Nanobody substitutions against a SpoVT-AbrB domain-containing protein

The target is a SpoVT-AbrB domain-containing protein from Bacillaceae.

Target sequence: MWEKYKCKDFSKTGNVTLPNQWRKQFGLVPGRQAEICYDEEAIVIKKPEQNSTNNKRYISEKGAIHIPKEIRDISGIQPHQEFCLFVDEQDKCFILKVV

Starting nanobody, numbered sequentially along the chain: QVQLVESGGGLVQPGGSLRLSCAASGSIGPLKLMGWYRQAPGEQRESVASMNSKGLTYYADSVKGRFTISRDNAKNTVALQMNSLKPEDTAVYYCHAISLERRREIHYWGQGTQVTVSS

All structures and binding outcomes here are computational predictions, and none comes from an assay.

After methionine is put in place of the binder's Leu33, the predicted affinity is far lower than that of the starting design, our initial baseline. In CDR1, Leu33 rests against the target's Asp73 and Ile74, whereas the mutant has no reliable bound position. Both side chains are hydrophobic, and the contacts do not explain so large a drop.

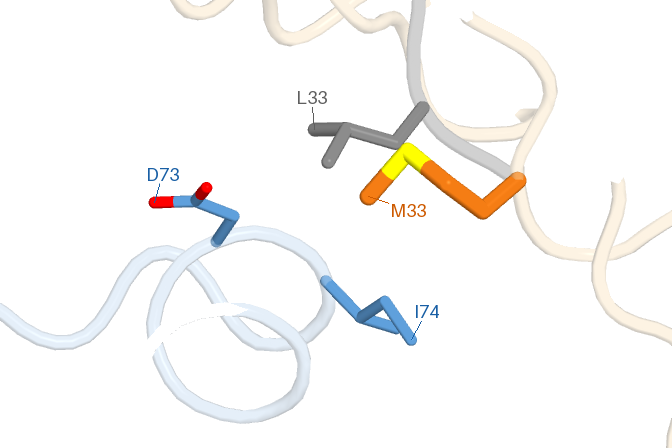
Methionine in place of Leu33 near Asp73 and Ile74, with the old side chain gray, the new one orange and target residues blue. Dashes in these pictures mark polar contacts in a single prediction; the discussion ignores those that don't recur across predictions.

Evaluated with aspartate in place of Asn52 in CDR2, the binder is predicted to bind far more weakly than the baseline. Asn52 lies against the target's Ile74 and hydrogen bonds to its backbone. The mutant cannot be placed with confidence. Aspartate keeps the shape but cannot donate a hydrogen bond, which suggests that the neutral amide matters.

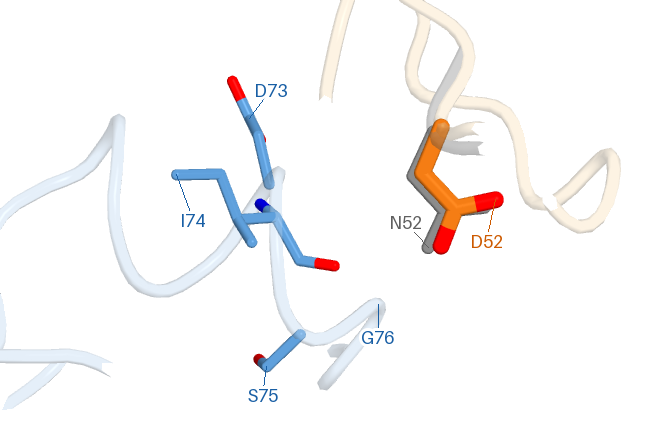
Aspartate in place of Asn52, overlaid on the baseline pose beside target residues Asp73 to Gly76.

If we introduce threonine in place of Arg103 in CDR3, we see looser predicted binding. Arg103 lies along the target's Cys37 and Asp39 and forms a salt bridge with Asp39, despite the like charge of the target's Lys46 nearby. The mutant's placement is uncertain, probably because threonine has neither the reach nor the charge of arginine.

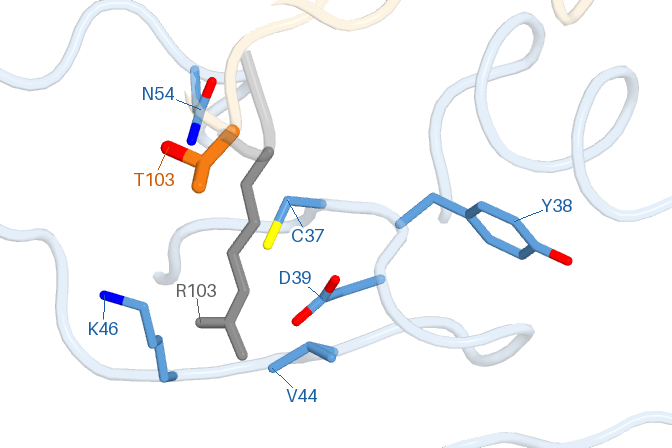
Threonine in place of Arg103, overlaid on the baseline pose near the target's Cys37, Asp39 and Lys46.

After serine is put in place of Arg104, the predicted affinity is about the same. This CDR3 arginine only grazes the target's loop residues Thr53 and Asn54, and serine still grazes Asn54. The long, charged side chain appears to contribute little here. The baseline keeps Arg104.

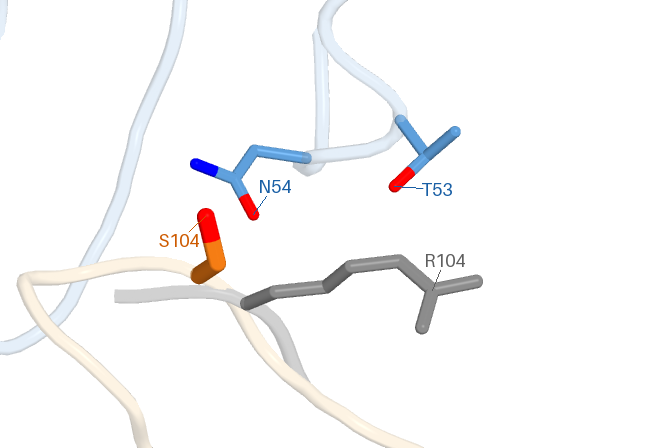
Serine in place of Arg104, with the target's Thr53 and Asn54.

Evaluated with arginine in place of Leu33, the binder is expected to bind far more weakly than the baseline. Leucine's packing against the target's Asp73 and Ile74 gives way to an unsettled complex. Although arginine could in principle pair with Asp73, a long, charged group may be hard to accommodate against the hydrophobic Ile74.

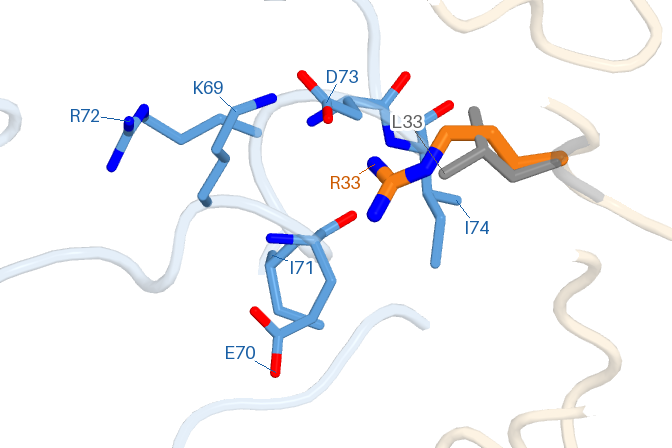
Arginine in place of Leu33, overlaid on the baseline pose beside target residues Lys69 to Ile74.

If we introduce arginine in place of Ser50 in CDR2, predicted binding holds roughly steady. Serine just brushes the target's Asp73, while arginine forms a salt bridge with it, and the binder's Asn52 gains a hydrogen bond to the Asp73 backbone. However, arginine also sits near the target's positive Lys69, which loses its hydrogen bond with framework Ser47. Gains and costs seem to cancel, and Ser50 stays.

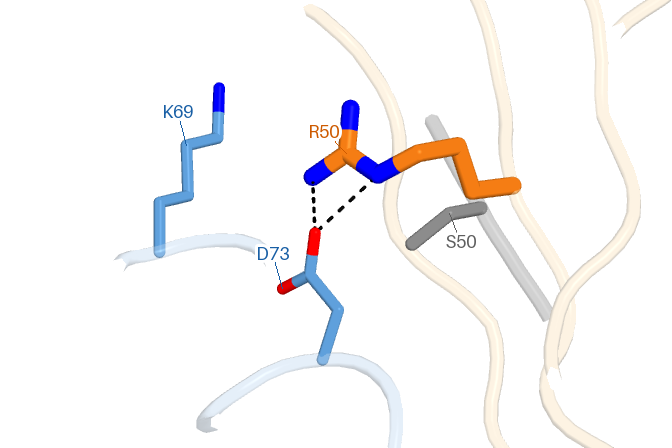
Arginine in place of Ser50, with the target's Lys69 and Asp73.

After isoleucine is put in place of Leu33, tyrosine in place of both Leu100 and Arg104, and aspartate in place of Arg103, the predicted affinity is far lower. No dependable complex emerges. In the baseline, Leu33 contacts the target's Ile74, Leu100 contacts its Tyr38, and Arg103 pairs with its Asp39. Aspartate at 103 would turn that attraction into repulsion, a plausible cause that cannot be separated from the other substitutions.

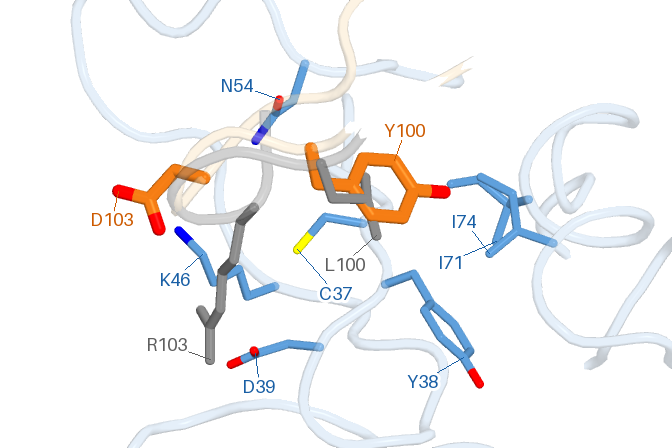
Aspartate in place of Arg103 and tyrosine in place of Leu100, overlaid on the baseline pose near the target's Cys37, Tyr38 and Asp39.

Evaluated with arginine in place of both Tyr58 and Leu100, lysine in place of Arg103 and threonine in place of Arg104, the binder is predicted to bind far more weakly. Its position on the target is unresolved. Tyr58 in CDR2 normally lies against the target's Lys69, where arginine could be repelled, and Leu100 offers the target's Tyr38 a nonpolar partner. Keeping a positive charge at 103 is not enough in this combination.

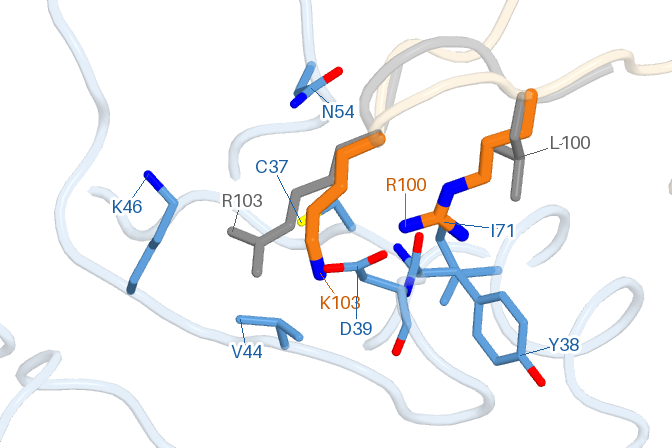
Lysine in place of Arg103 and arginine in place of Leu100, overlaid on the baseline pose near the target's Cys37, Tyr38 and Asp39.

If we introduce phenylalanine in place of Arg103, we see far looser predicted binding. The mutant finds no convincing fit. An aromatic ring might cover the target's Cys37, but it cannot replace the salt bridge with Asp39. Taken with the threonine mutant, this suggests that arginine's charged tip is needed and bulk alone is no substitute.

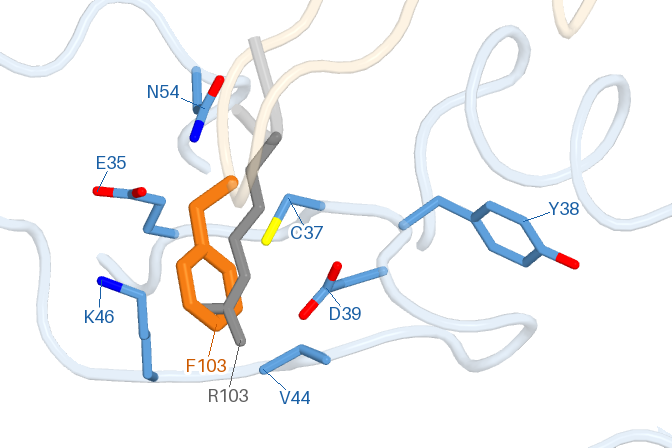
Phenylalanine in place of Arg103, with the target's Cys37, Asp39 and Lys46.

After glutamate is put in place of Leu56 in CDR2, the computed affinity is about the same. Leucine rests on the target's Gly76, while glutamate only skims Ser75 and Gly76. The binder's Asn52 and Glu105 gain backbone-mediated hydrogen bonds with the target's Asp73 and Asn54 respectively, and its Lys54 loses a salt bridge with the target's Glu41. Position 56 looks tolerant, and the baseline keeps leucine.

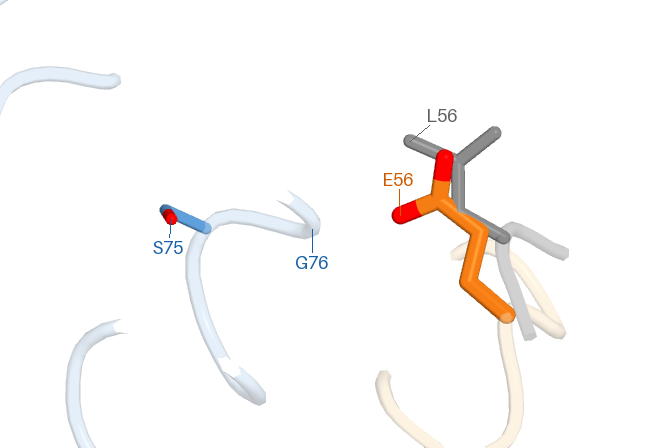
Glutamate in place of Leu56, with the target's Ser75 and Gly76.

Evaluated with leucine in place of Asn52, histidine in place of Tyr58, tyrosine in place of Arg104 and tryptophan in place of Glu105, the binder is expected to bind far more weakly. The complex is poorly defined. Leucine cannot make Asn52's hydrogen bond to the target's Ile74 backbone, and tryptophan puts a large ring where Glu105 hydrogen bonds to the target's Asn55. Either could contribute, as could the other substitutions.

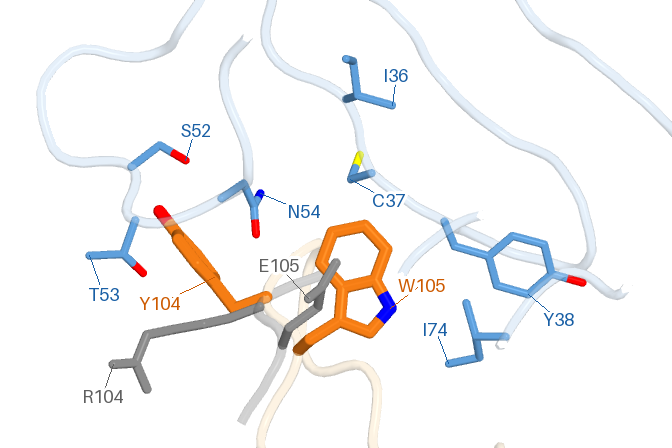
Tryptophan in place of Glu105 and tyrosine in place of Arg104, with the target's Cys37, Tyr38, Thr53 and Asn54.

If we introduce isoleucine in place of Tyr58, leucine in place of both Ile98 and Arg103, and proline in place of Arg104, predicted binding is far looser. No bound arrangement is trustworthy. The substitutions alter the residues lying against the target's Lys69 and Ile74 and remove the charge that pairs with its Asp39. Proline may also distort CDR3, so no single cause can be assigned.

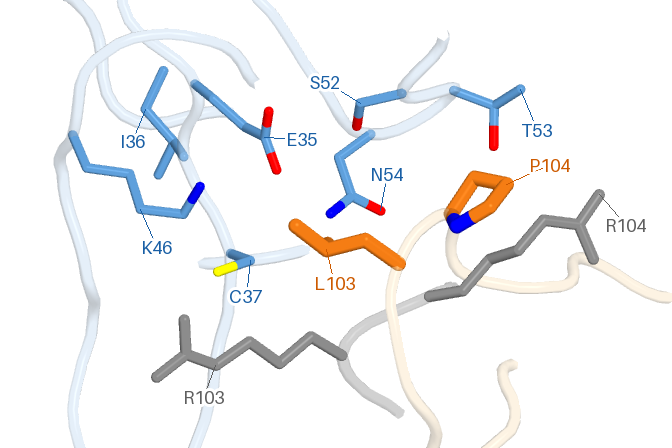
Leucine in place of Arg103 and proline in place of Arg104, overlaid on the baseline pose near the target's Cys37, Lys46 and Asn54.

After phenylalanine is put in place of Leu100, the predicted affinity is higher. Leucine in this CDR3 position contacts only the target's Tyr38, whereas the ring also reaches Cys37 and Ile74, apparently filling a hydrophobic patch more fully. The binder's Lys32 gains contact with Tyr38 and a salt bridge with the target's Glu41, and Asn52 bonds to the Asp73 backbone, though Ser47 loses its bond to Lys69. This mutant becomes the baseline.

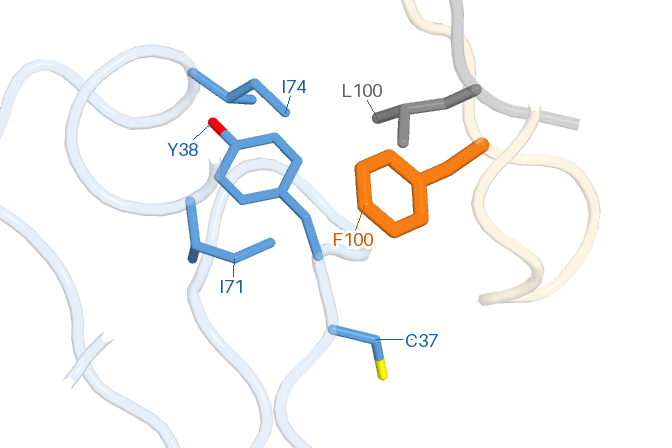
Phenylalanine in place of Leu100, with the target's Cys37, Tyr38, Ile71 and Ile74.

Evaluated with lysine in place of His107 in CDR3, the binder is predicted to bind far more strongly than the baseline. Histidine hardly reaches the target's Glu70, but the longer, positively charged lysine forms a salt bridge with it. The binder's Arg103 also gains a salt bridge with the target's Asp91. Better charge pairing with this acidic surface probably accounts for the gain, and Lys107 joins Phe100 in the baseline.

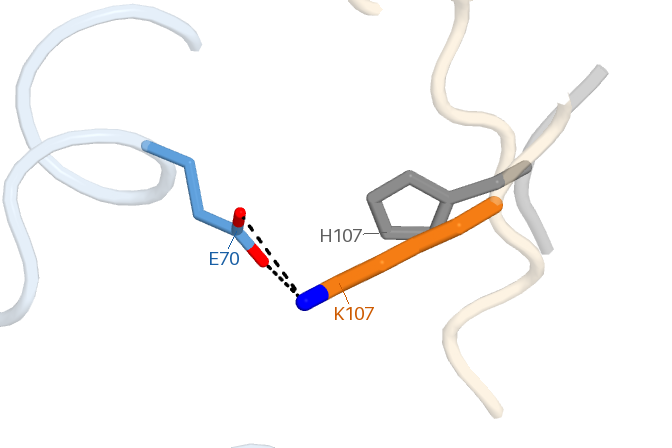
Lysine in place of His107, with the target's Glu70.

If we introduce alanine in place of Tyr58, tryptophan in place of Phe100, glycine in place of Arg103 and arginine in place of Glu105, we see far looser predicted binding. The mutant has no dependable placement. Glycine gives up Arg103's packing and its salt bridges with the target's Asp39 and Asp91, a likely cost. Tryptophan may also crowd the space where Phe100 now meets the target's Cys37, Tyr38 and Ile71, but its effect is not isolated.

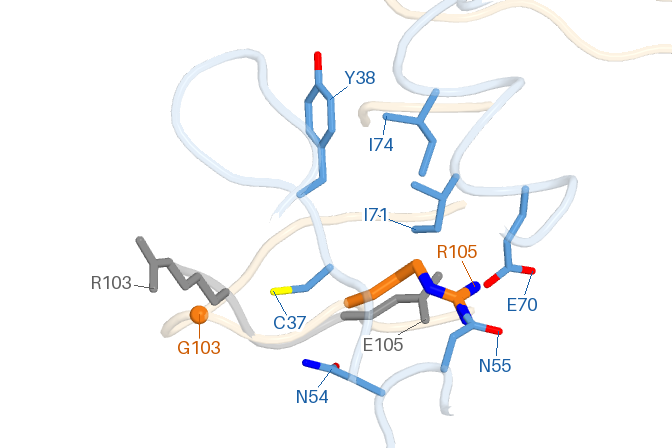
Arginine in place of Glu105 and glycine in place of Arg103, overlaid on the baseline pose near the target's Cys37, Asn54, Asn55 and Glu70.

After valine is put in place of Lys32, methionine in place of Leu33, phenylalanine in place of Tyr58 and glutamine in place of Glu105, the predicted affinity is higher. Gln105 keeps the hydrogen bonds to the target's Asn54 and Asn55, and trades a like-charge encounter with Glu70 for a hydrogen bond. Val32 still lies against the target's Tyr38 and Ile74, and the ring at 58 shifts from Lys69 to Asp73. The binder's Lys54 gains a bond to the target's Ser75 backbone, while the salt bridges with Glu41 and Phe100's contact with Ile71 disappear.

Relief of repulsion at 105 is a reasonable explanation, but no substitution can be credited alone. Met33 keeps leucine's contacts here despite faring badly by itself in the starting design, so its effect seems to depend on context. All four substitutions enter the baseline.

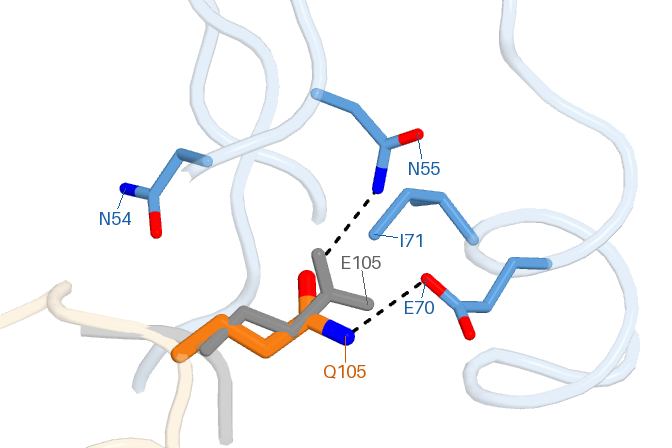
Glutamine in place of Glu105, with the target's Asn54, Asn55 and Glu70.

Evaluated with tryptophan in place of Asn52, glutamine in place of both Leu56 and Arg103, and tyrosine in place of Phe58, the binder is expected to bind far more weakly. It cannot be reliably positioned. Asn52's bonds to the target's Asp73 and Ile74 backbone and Arg103's salt bridges both depend on side chains this mutant lacks. Each position has proved sensitive alone, making them the likeliest causes.

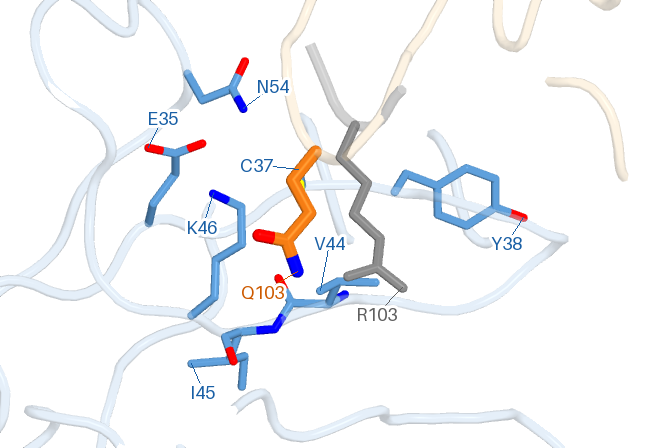
Glutamine in place of Arg103, overlaid on the baseline pose near the target's Cys37, Val44 and Asn54.

If we introduce threonine in place of Ile28, leucine in place of Met33, aspartate in place of Leu56 and glutamate in place of Arg104, predicted binding stays about level. Position 28 in CDR1 makes no lasting contact either way, Leu33 matches methionine's contacts, and Asp56 only brushes the target's Gly76. Unlike the loosely engaged arginine, Glu104 hydrogen bonds to the target's Ser52 and Thr53. However, it approaches the target's negative Glu35, and the binder's Gln105 loses its bonds to Asn55 and Glu70. These effects may offset one another, and the baseline is unchanged.

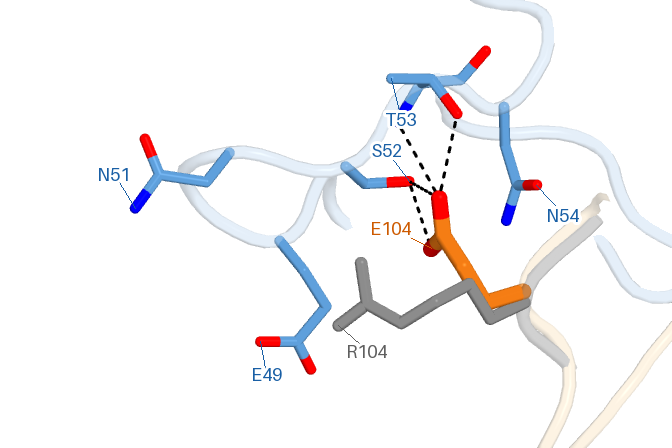
Glutamate in place of Arg104, with the target's Ser52, Thr53 and Asn54.

After lysine is put in place of Asn52, the predicted affinity is far lower. Asparagine's bonds to the target's Asp73 and Ile74 backbone give way to an ill-defined complex. Since both charges fare badly here, the site probably calls for a compact, neutral amide.

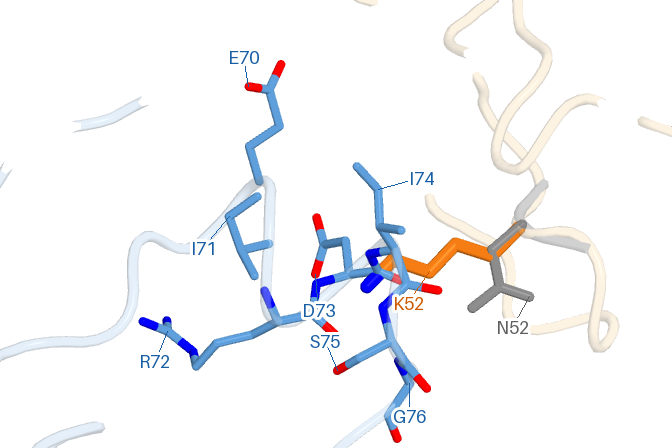
Lysine in place of Asn52, overlaid on the baseline pose beside target residues Glu70 to Gly76.

The best design overall carries Val32, Met33, Phe58, Phe100, Gln105 and Lys107. It has a confidently modelled interface and is predicted to bind far more strongly than the starting nanobody.

Final sequence: QVQLVESGGGLVQPGGSLRLSCAASGSIGPLVMMGWYRQAPGEQRESVASMNSKGLTFYADSVKGRFTISRDNAKNTVALQMNSLKPEDTAVYYCHAISFERRRQIKYWGQGTQVTVSS

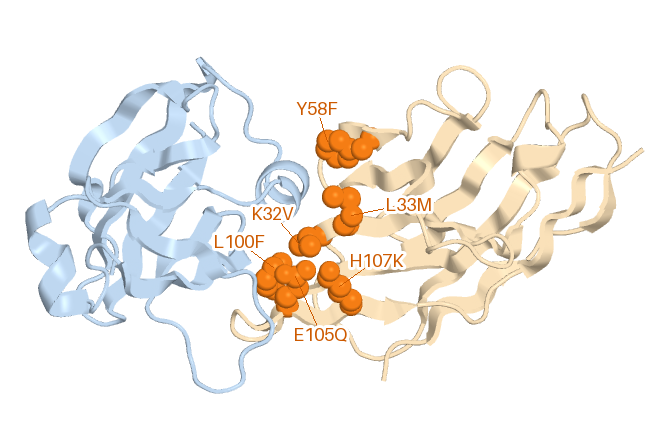
The final complex, with the target pale blue, the binder pale orange and side chains that differ from the start as orange spheres.

The predictions favor hydrophobic cover over the target's Ile74, Tyr38 and Cys37, supplied by binder positions 32, 33, 98 and 100, with phenylalanine preferred to leucine at 100. They favor Asn52 for bonding to the target's Asp73 and Ile74 backbone, Arg103 for pairing with its Asp39 and Asp91, and Lys107 for pairing with its Glu70. Neutral Gln105 and aromatic Phe58 fit well, though their support comes from a combined mutant. Binder positions 56 and 104 appear more forgiving. The predictions argue against replacing Asn52 or Arg103 and against arginine at 33, and they show little return from new polar contacts that bring like charges together.